# Designing a minibinder for FliH

The target is the flagellar assembly protein FliH from Alphaproteobacteria.

Target sequence: MTMSAASHIPVITVPKFKSYGAYDPALVDVLEPEDEQAPEPSEEERRQAEYERGLAEGEARMHAHYGSLLENEREGHAKALEDEKTRFDMRESANVSAAIEGFLDVMEQRIAYSLAKLLQPFLNERITEQLVTAFAGHLRQLTQESDGKLIRLRGPDSLTGQVMAQLPDLRERIEVQVADQVELVALFDETTIETRLEQWLGQLEILRKEAD

Starting binder sequence: MSPAEEAKKQLSLLVEAEENGIRVRSKDGNVKFPPSELAKLAKKYLESKDKKERVELLIKIIEEVKKIKAQ

Predicted starting complex, target first:
Amino acid sequence: MTMSAASHIPVITVPKFKSYGAYDPALVDVLEPEDEQAPEPSEEERRQAEYERGLAEGEARMHAHYGSLLENEREGHAKALEDEKTRFDMRESANVSAAIEGFLDVMEQRIAYSLAKLLQPFLNERITEQLVTAFAGHLRQLTQESDGKLIRLRGPDSLTGQVMAQLPDLRERIEVQVADQVELVALFDETTIETRLEQWLGQLEILRKEAD
Amino acid sequence: MSPAEEAKKQLSLLVEAEENGIRVRSKDGNVKFPPSELAKLAKKYLESKDKKERVELLIKIIEEVKKIKAQ
Repeated sequence: MTMSAASHIPVITVPKFKSYGAYDPALVDVLEPEDEQAPEPSEEERRQAEYERGLAEGEARMHAHYGSLLENEREGHAKALEDEKTRFDMRESANVSAAIEGFLDVMEQRIAYSLAKLLQPFLNERITEQLVTAFAGHLRQLTQESDGKLIRLRGPDSLTGQVMAQLPDLRERIEVQVADQVELVALFDETTIETRLEQWLGQLEILRKEAD
Repeated sequence: MSPAEEAKKQLSLLVEAEENGIRVRSKDGNVKFPPSELAKLAKKYLESKDKKERVELLIKIIEEVKKIKAQ
């Protein structure tokens, strides 16, 4: 009759651990382990199993607790990172907008300087040309309905010459009277067209004094 | 006076001269004429509050002035 109890060791299978100091003398291979024994657990085996179960439950609770803490910390860091990205993006957007506004101010001043320089040397001539051209255009438009009627054009030689140069198709209808005056005046039918050139040349002179 | 202020005054004078520089008296009352392209651009610039639009309009005004001078 074989007795398997001689090989009692709580074979606490600590699978990847070495046994130190607490190494059980039963590791002396005097007895062969019994592989197919199924007796009821001894009191020591039950106590060891309850200890291991308590330890495993404790480890499981600690893992769950630290897992929850880590997830909370990760969620908190993810939110903090997203909030910081949002603040950075808003600040960078405002910085870019302010830089663009400042650049546009500088560009306006530089371009306006070029324009003022471009306009200054011919502004008198330009206003004169503009008014003469408008005068000729008004005269042409208004005389389309008065076909064949005489047009009396009066003004200084230079300005009347410019009108005639712009209206060659009306030359035979226009009677030119060169006069010692500033303004162009045209008379035809019941209509009078006249320039206010002296007024605007006076305003230009005021502007030139203010630009100094 | 800043360059932009000087340019605005020059352009304002050009617009006002075109709008009010010709007097037409007839039985039919006032006659209105379409504005020149330069006057249109100048008026838009004088009224604009958008910095980008003002810069773009100044560039177009310079191009128009250069076109007129080349005639």

Nothing here is measured in the laboratory: all structures and effects on binding are computational predictions.

## The binder's third helix and central loop

What is the best estimate of whether I68E strengthens, weakens or preserves binding to the target? It strengthens binding, by this estimate. In the binder's third helix, Ile68 only grazes target Arg126, whereas Glu68 lies against it and forms a salt bridge. Giving that positive charge a negative partner probably explains the gain, although other contacts shift too, including a new hydrogen bond from binder Glu6 to target Gln120. The mutation is kept in the running best.

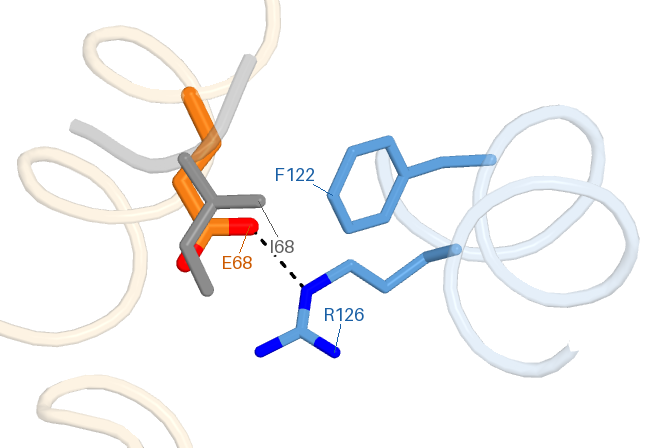
I68E near target Phe122 and Arg126, with the old side chain in gray, the new one in orange and target residues in blue. These views use one predicted model apiece and draw its polar contacts as dashes; the text follows the consensus of the predictions, so the two can differ.

If F33Y were made, would binding suffer? No, it is predicted to hold steady. Phe33, in a binder loop, rests against target Ala134, Gly137 and His138, and tyrosine does the same. Its added hydroxyl finds no hydrogen-bond partner on the target, and Phe33 stays.

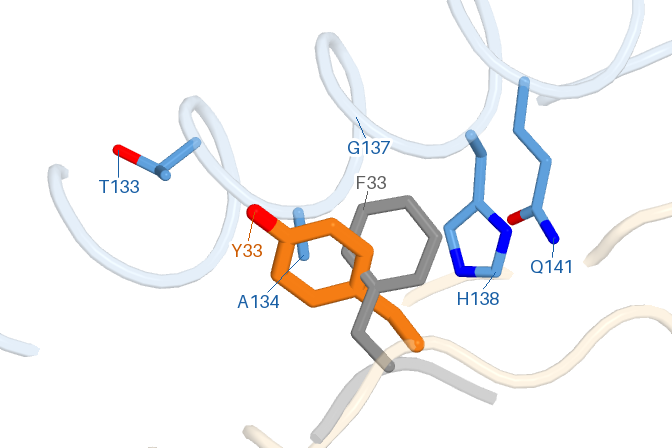
F33Y beside target Ala134, Gly137 and His138.

## Nonpolar side chains on the helices and strand

Is the L13I candidate a stronger binder? Yes, it is predicted to be stronger. Leu13, in the binder's first helix, touches target Trp200, Gln203, Leu204 and Leu207. Isoleucine suits the same largely nonpolar patch but no longer reaches Leu207. Its different branching may fit better, though the contacts alone do not explain the gain. L13I joins I68E in the running best.

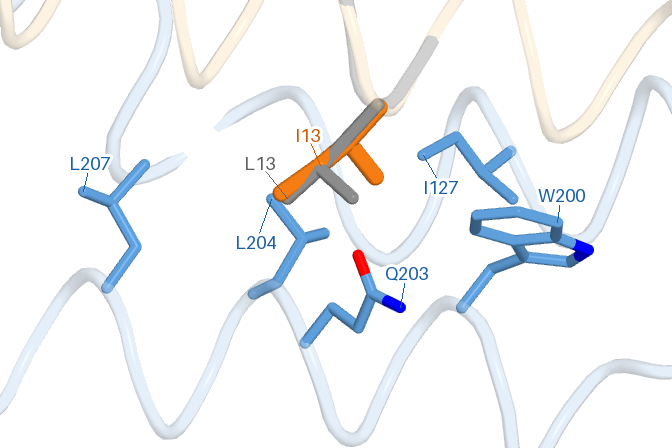
L13I among target Trp200, Gln203, Leu204 and Leu207.

How does the V55I candidate bind compared with the running best? In the model, it binds about equally well. Val55, in the binder's third helix, meets target Met107 and Glu108. The longer isoleucine also reaches target Leu104, as does binder Lys52 in this candidate. The extra contact brings no clear benefit, so valine remains.

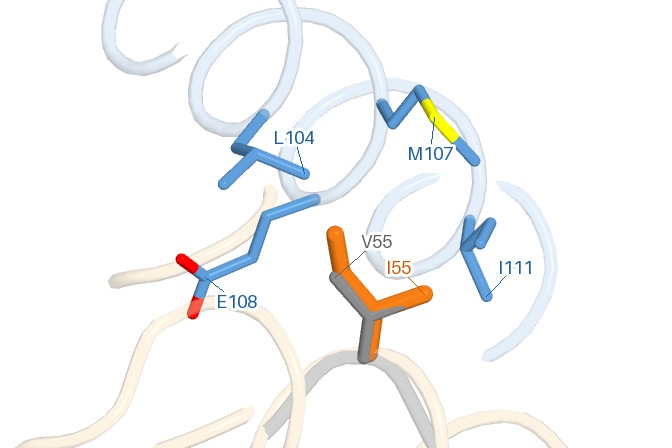
V55I next to target Leu104, Met107 and Glu108.

True or false: the I22L candidate binds less tightly than the running best. False; predicted binding is roughly equal. Ile22, on the binder's strand, nestles among target Leu131, Ala134, Phe135, His138 and Thr195. Leucine keeps all of these except Leu131, suggesting that this mostly hydrophobic pocket accepts either shape. Ile22 is retained.

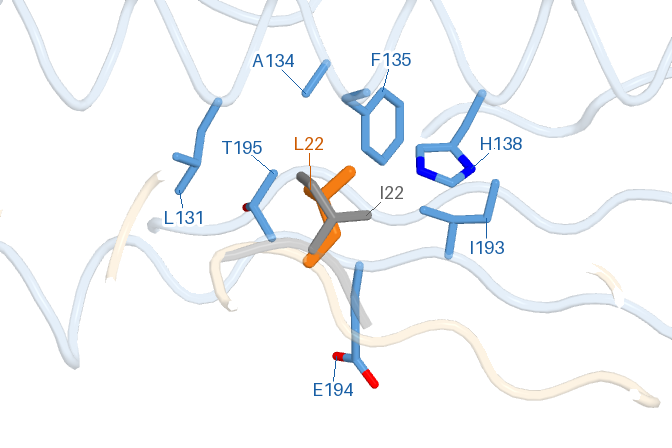
I22L with target Leu131, Ala134, Phe135, His138 and Thr195.

Does I61F strengthen, weaken or preserve binding? It weakens binding, according to the prediction. Ile61, in the binder's third helix, touches target Leu115, and phenylalanine reaches Leu119 as well. But binder Leu11 is shifted from Leu119 to Leu115, binder Pro3 loses target Ala112, and the backbone of binder Ala4 loses its hydrogen bond to target Gln109. The bulky ring may be crowding the first helix out of position, and the mutation is dropped.

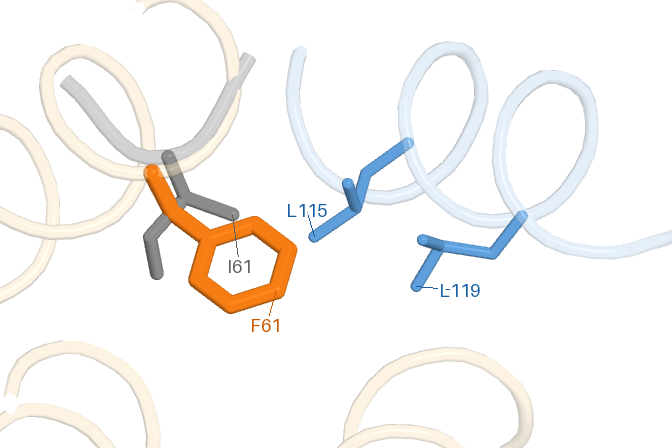
I61F beside target Leu115 and Leu119.

## The first helix, the strand and the loop beyond it

Would binding suffer with E16Q? No, it is expected to stay about the same. Glu16, in the binder's first helix, leans on target Trp200, and so does the similarly sized glutamine, while binder Ile13 trades Trp200 for Leu207. The negative charge seems to matter little here. The running best keeps Glu16.

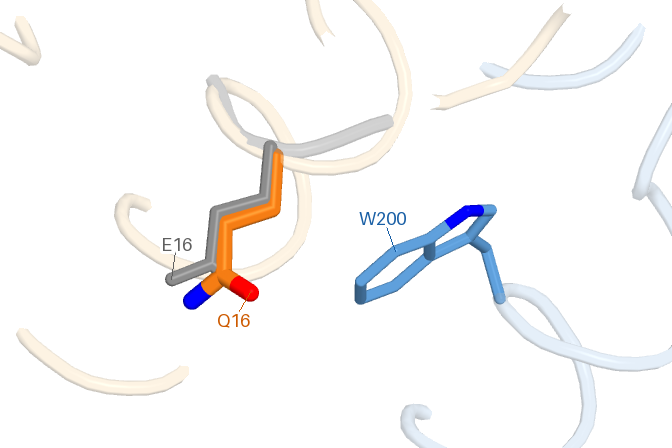
E16Q against target Trp200.

Does V31L make a stronger binder? No, the modelled binding is about as good as before. Val31, in the binder's loop, contacts target His138 and Gln141, while leucine meets only His138. Nearby, binder Val24 and Phe33 lose their hold on His138, and Phe33 picks up target Ala134. The region appears to rearrange around the larger side chain at little net cost, and valine stays.

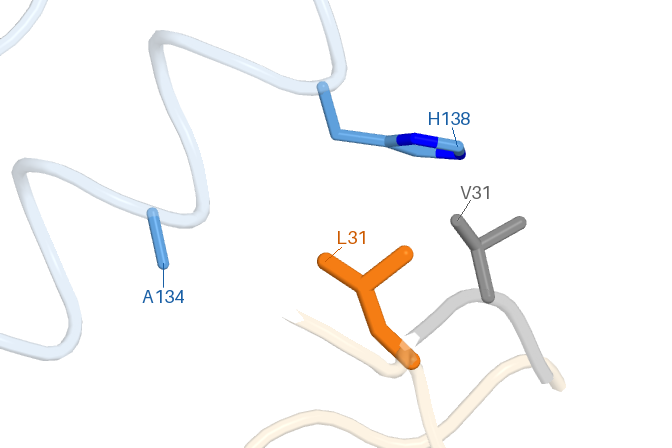
V31L near target Ala134 and His138, with the old binder laid onto the new pose.

How does the Q10L candidate compare with the running best? It is predicted to bind much as the running best does. Gln10, in the binder's first helix, lies among target Ala116, Leu119, Leu123 and Leu207 and donates a hydrogen bond to the backbone of Ala116. Leucine keeps those neighbors but cannot make the bond, and binder Lys9 also loses its salt bridge to target Glu210. A better match to the greasy surroundings may offset these losses. The mutation is not adopted.

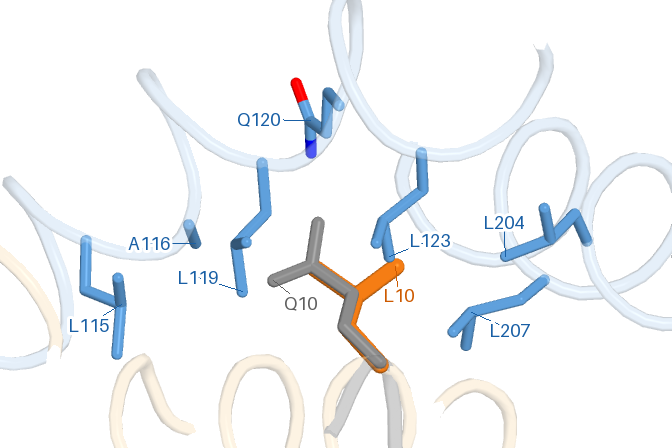
Q10L among target Ala116, Leu119, Leu123 and Leu207.

True or false: A17E leaves the binder less tightly bound than the running best. True, it is computed to bind less tightly. Ala17, in the binder's first helix, sits against target Ile127 and Trp200. Glutamate extends to Leu131 too, while on the binder's strand Ile22 loses target Thr195 and Val24 loses target His138. Fitting a larger, charged group into this hydrophobic spot probably costs more than the added contact returns. Alanine stays.

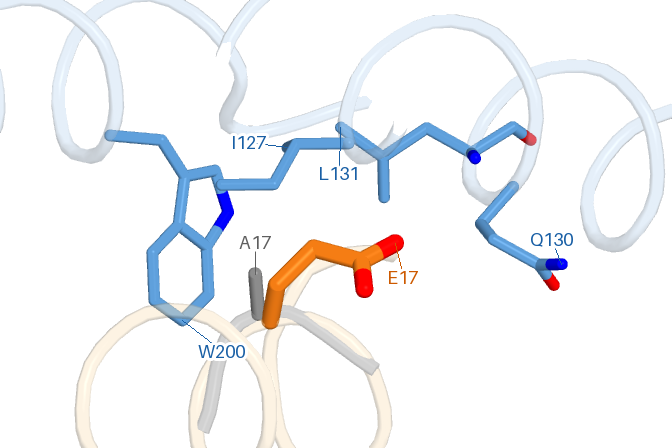
A17E with target Ile127, Leu131 and Trp200.

Is V24Q likely to strengthen, weaken or preserve binding? It preserves binding, by this estimate. Val24, on the binder's strand, makes nonpolar contact with target His138 and Ile193. Glutamine instead hydrogen-bonds to His138 and touches Thr191, while binder Ile22 loses His138 and Thr195. The new polar interaction seems roughly to balance the lost packing, and the running best is unchanged.

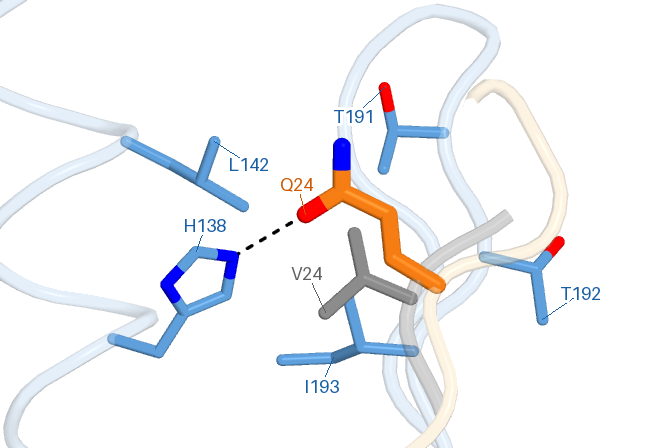
V24Q near target His138, Thr191 and Ile193.

## Around target Phe122 and the edges of the interface

If K69R were made, would binding suffer? No, the prediction is that it would hold steady. Lys69, near the end of the binder's third helix, rests on target Phe122. Arginine keeps that contact and adds Leu118, while binder Ile13 loses target Trp200. Either long, positive side chain seems able to cover this nonpolar surface, and lysine is kept.

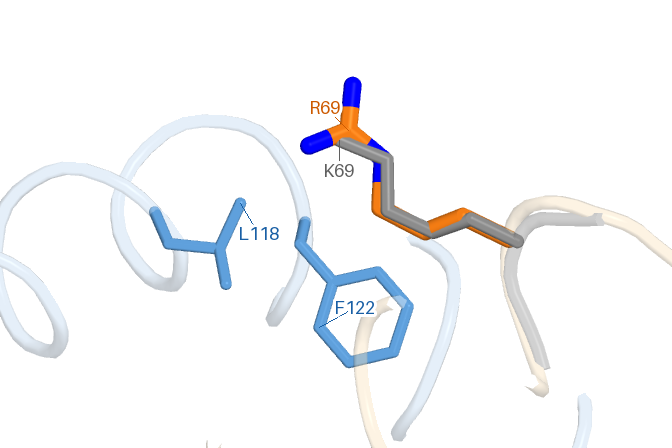
K69R beside target Leu118 and Phe122.

Is the L38K candidate a stronger binder? No, it is predicted to be weaker. Leu38, in the binder's second helix, lies against target Phe122. Lysine gives up that contact and only brushes target Gln130. Among other shifts, binder Leu14 loses target Leu123 and binder Glu16 loses target Trp200. Replacing the hydrophobic partner of Phe122 with a charged residue is the likely cause, and the mutation is set aside.

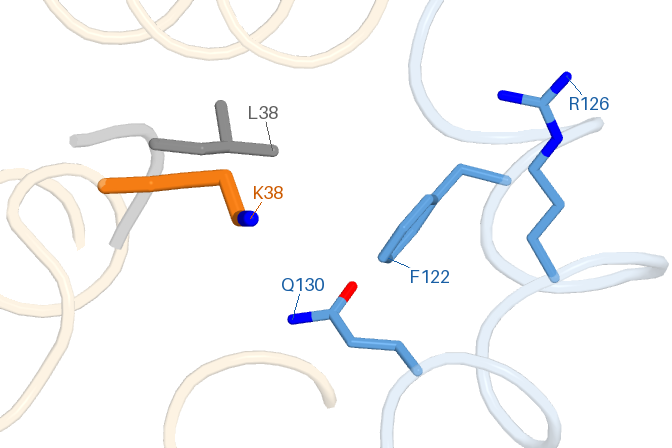
L38K with target Phe122, Arg126 and Gln130.

How does the V31T candidate bind relative to the running best? Its computed binding is about the same. Threonine resembles valine in shape but is more polar, and it makes only glancing contact with target His138 and Gln141, which Val31 meets more fully. Together with V31L, this suggests that the binder's loop depends little on a precise fit here. Val31 remains.

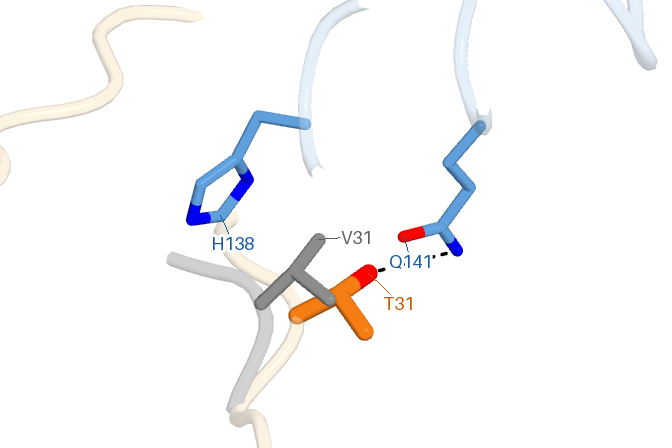
V31T next to target His138 and Gln141.

True or false: the L38D candidate binds less tightly than the running best. True, and the predicted loss is large. Aspartate forms a salt bridge with target Arg126 but abandons the contact that binder Leu38 makes with target Phe122. The binder's first helix also suffers: Pro3 loses target Ala112, and the hydrogen bonds from Ala4 to target Gln109 and from Gln10 to target Ala116 disappear. Since both charges fare worse at position 38, its hydrophobic character is probably what counts. Leucine stays.

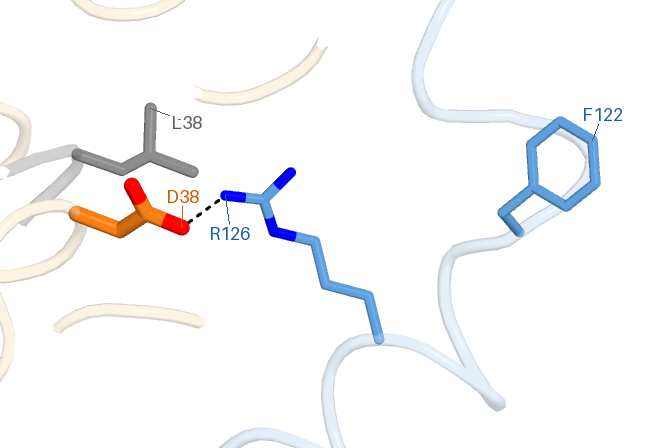
L38D near target Phe122 and Arg126.

Does E6Y strengthen, weaken or preserve binding? It preserves binding, in the model. Glu6, early in the binder's first helix, touches target Ala116 and hydrogen-bonds to Gln120. Tyrosine does both and also reaches target Leu207 and Ala211, but binder Lys9 loses its salt bridge to target Glu210. The gain and loss may cancel, and the mutation is not carried forward.

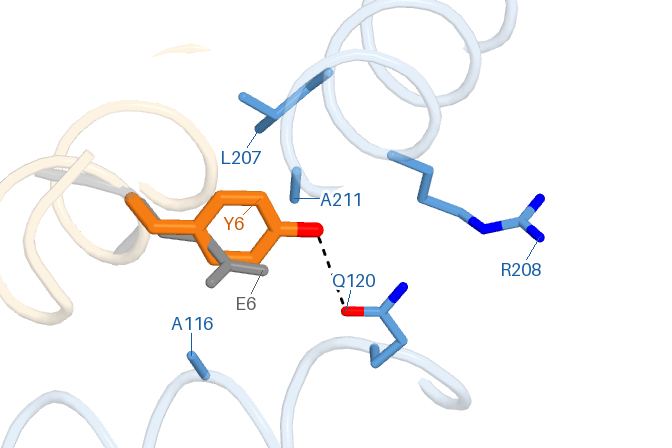
E6Y among target Ala116, Gln120, Leu207 and Ala211.

## What FliH wants from a binder

The best design overall carries I68E and L13I. It is predicted to bind far better than the starting design, with a confidently modelled interface.

Final binder sequence: MSPAEEAKKQLSILVEAEENGIRVRSKDGNVKFPPSELAKLAKKYLESKDKKERVELLIKIIEEVKKEKAQ

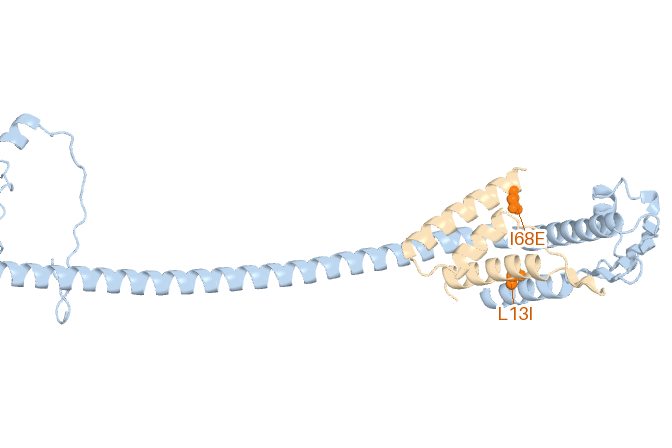
The final complex, with the target in pale blue, the binder in pale orange and the side chains that differ from the start as orange spheres.

The predictions favor hydrophobic cover for the target's helical surface from Ile111 to Leu123, supplied by binder Leu11, Leu14, Leu38, Leu58, Ile59, Ile61, Ile62 and Val65. Of those tested, position 38 does best with leucine against target Phe122, and position 61 prefers isoleucine to a bulky ring. Beside target Trp200, the models favor isoleucine at binder position 13 and a small, nonpolar alanine at 17. The pocket at target Phe135 takes isoleucine or leucine from binder position 22.

Polar contacts frame this core. The predictions favor glutamate at binder position 68 to pair with target Arg126. The final model also retains salt bridges from binder Lys51 and Arg54 to target Glu101, Asp105 and Glu108, and backbone hydrogen bonds from binder Gly21, Arg23 and Arg25 to the target's Thr192 to Arg196 stretch, though no candidate mutates those residues.

Binder positions 6, 10, 16, 24, 31, 33, 55 and 69 tolerate the substitutions tried without a clear predicted gain. The changes to avoid, by these predictions, are a charge of either sign at 38, glutamate at 17 and phenylalanine at 61: a new contact, even a salt bridge, seems a poor trade when it disturbs the hydrophobic fit.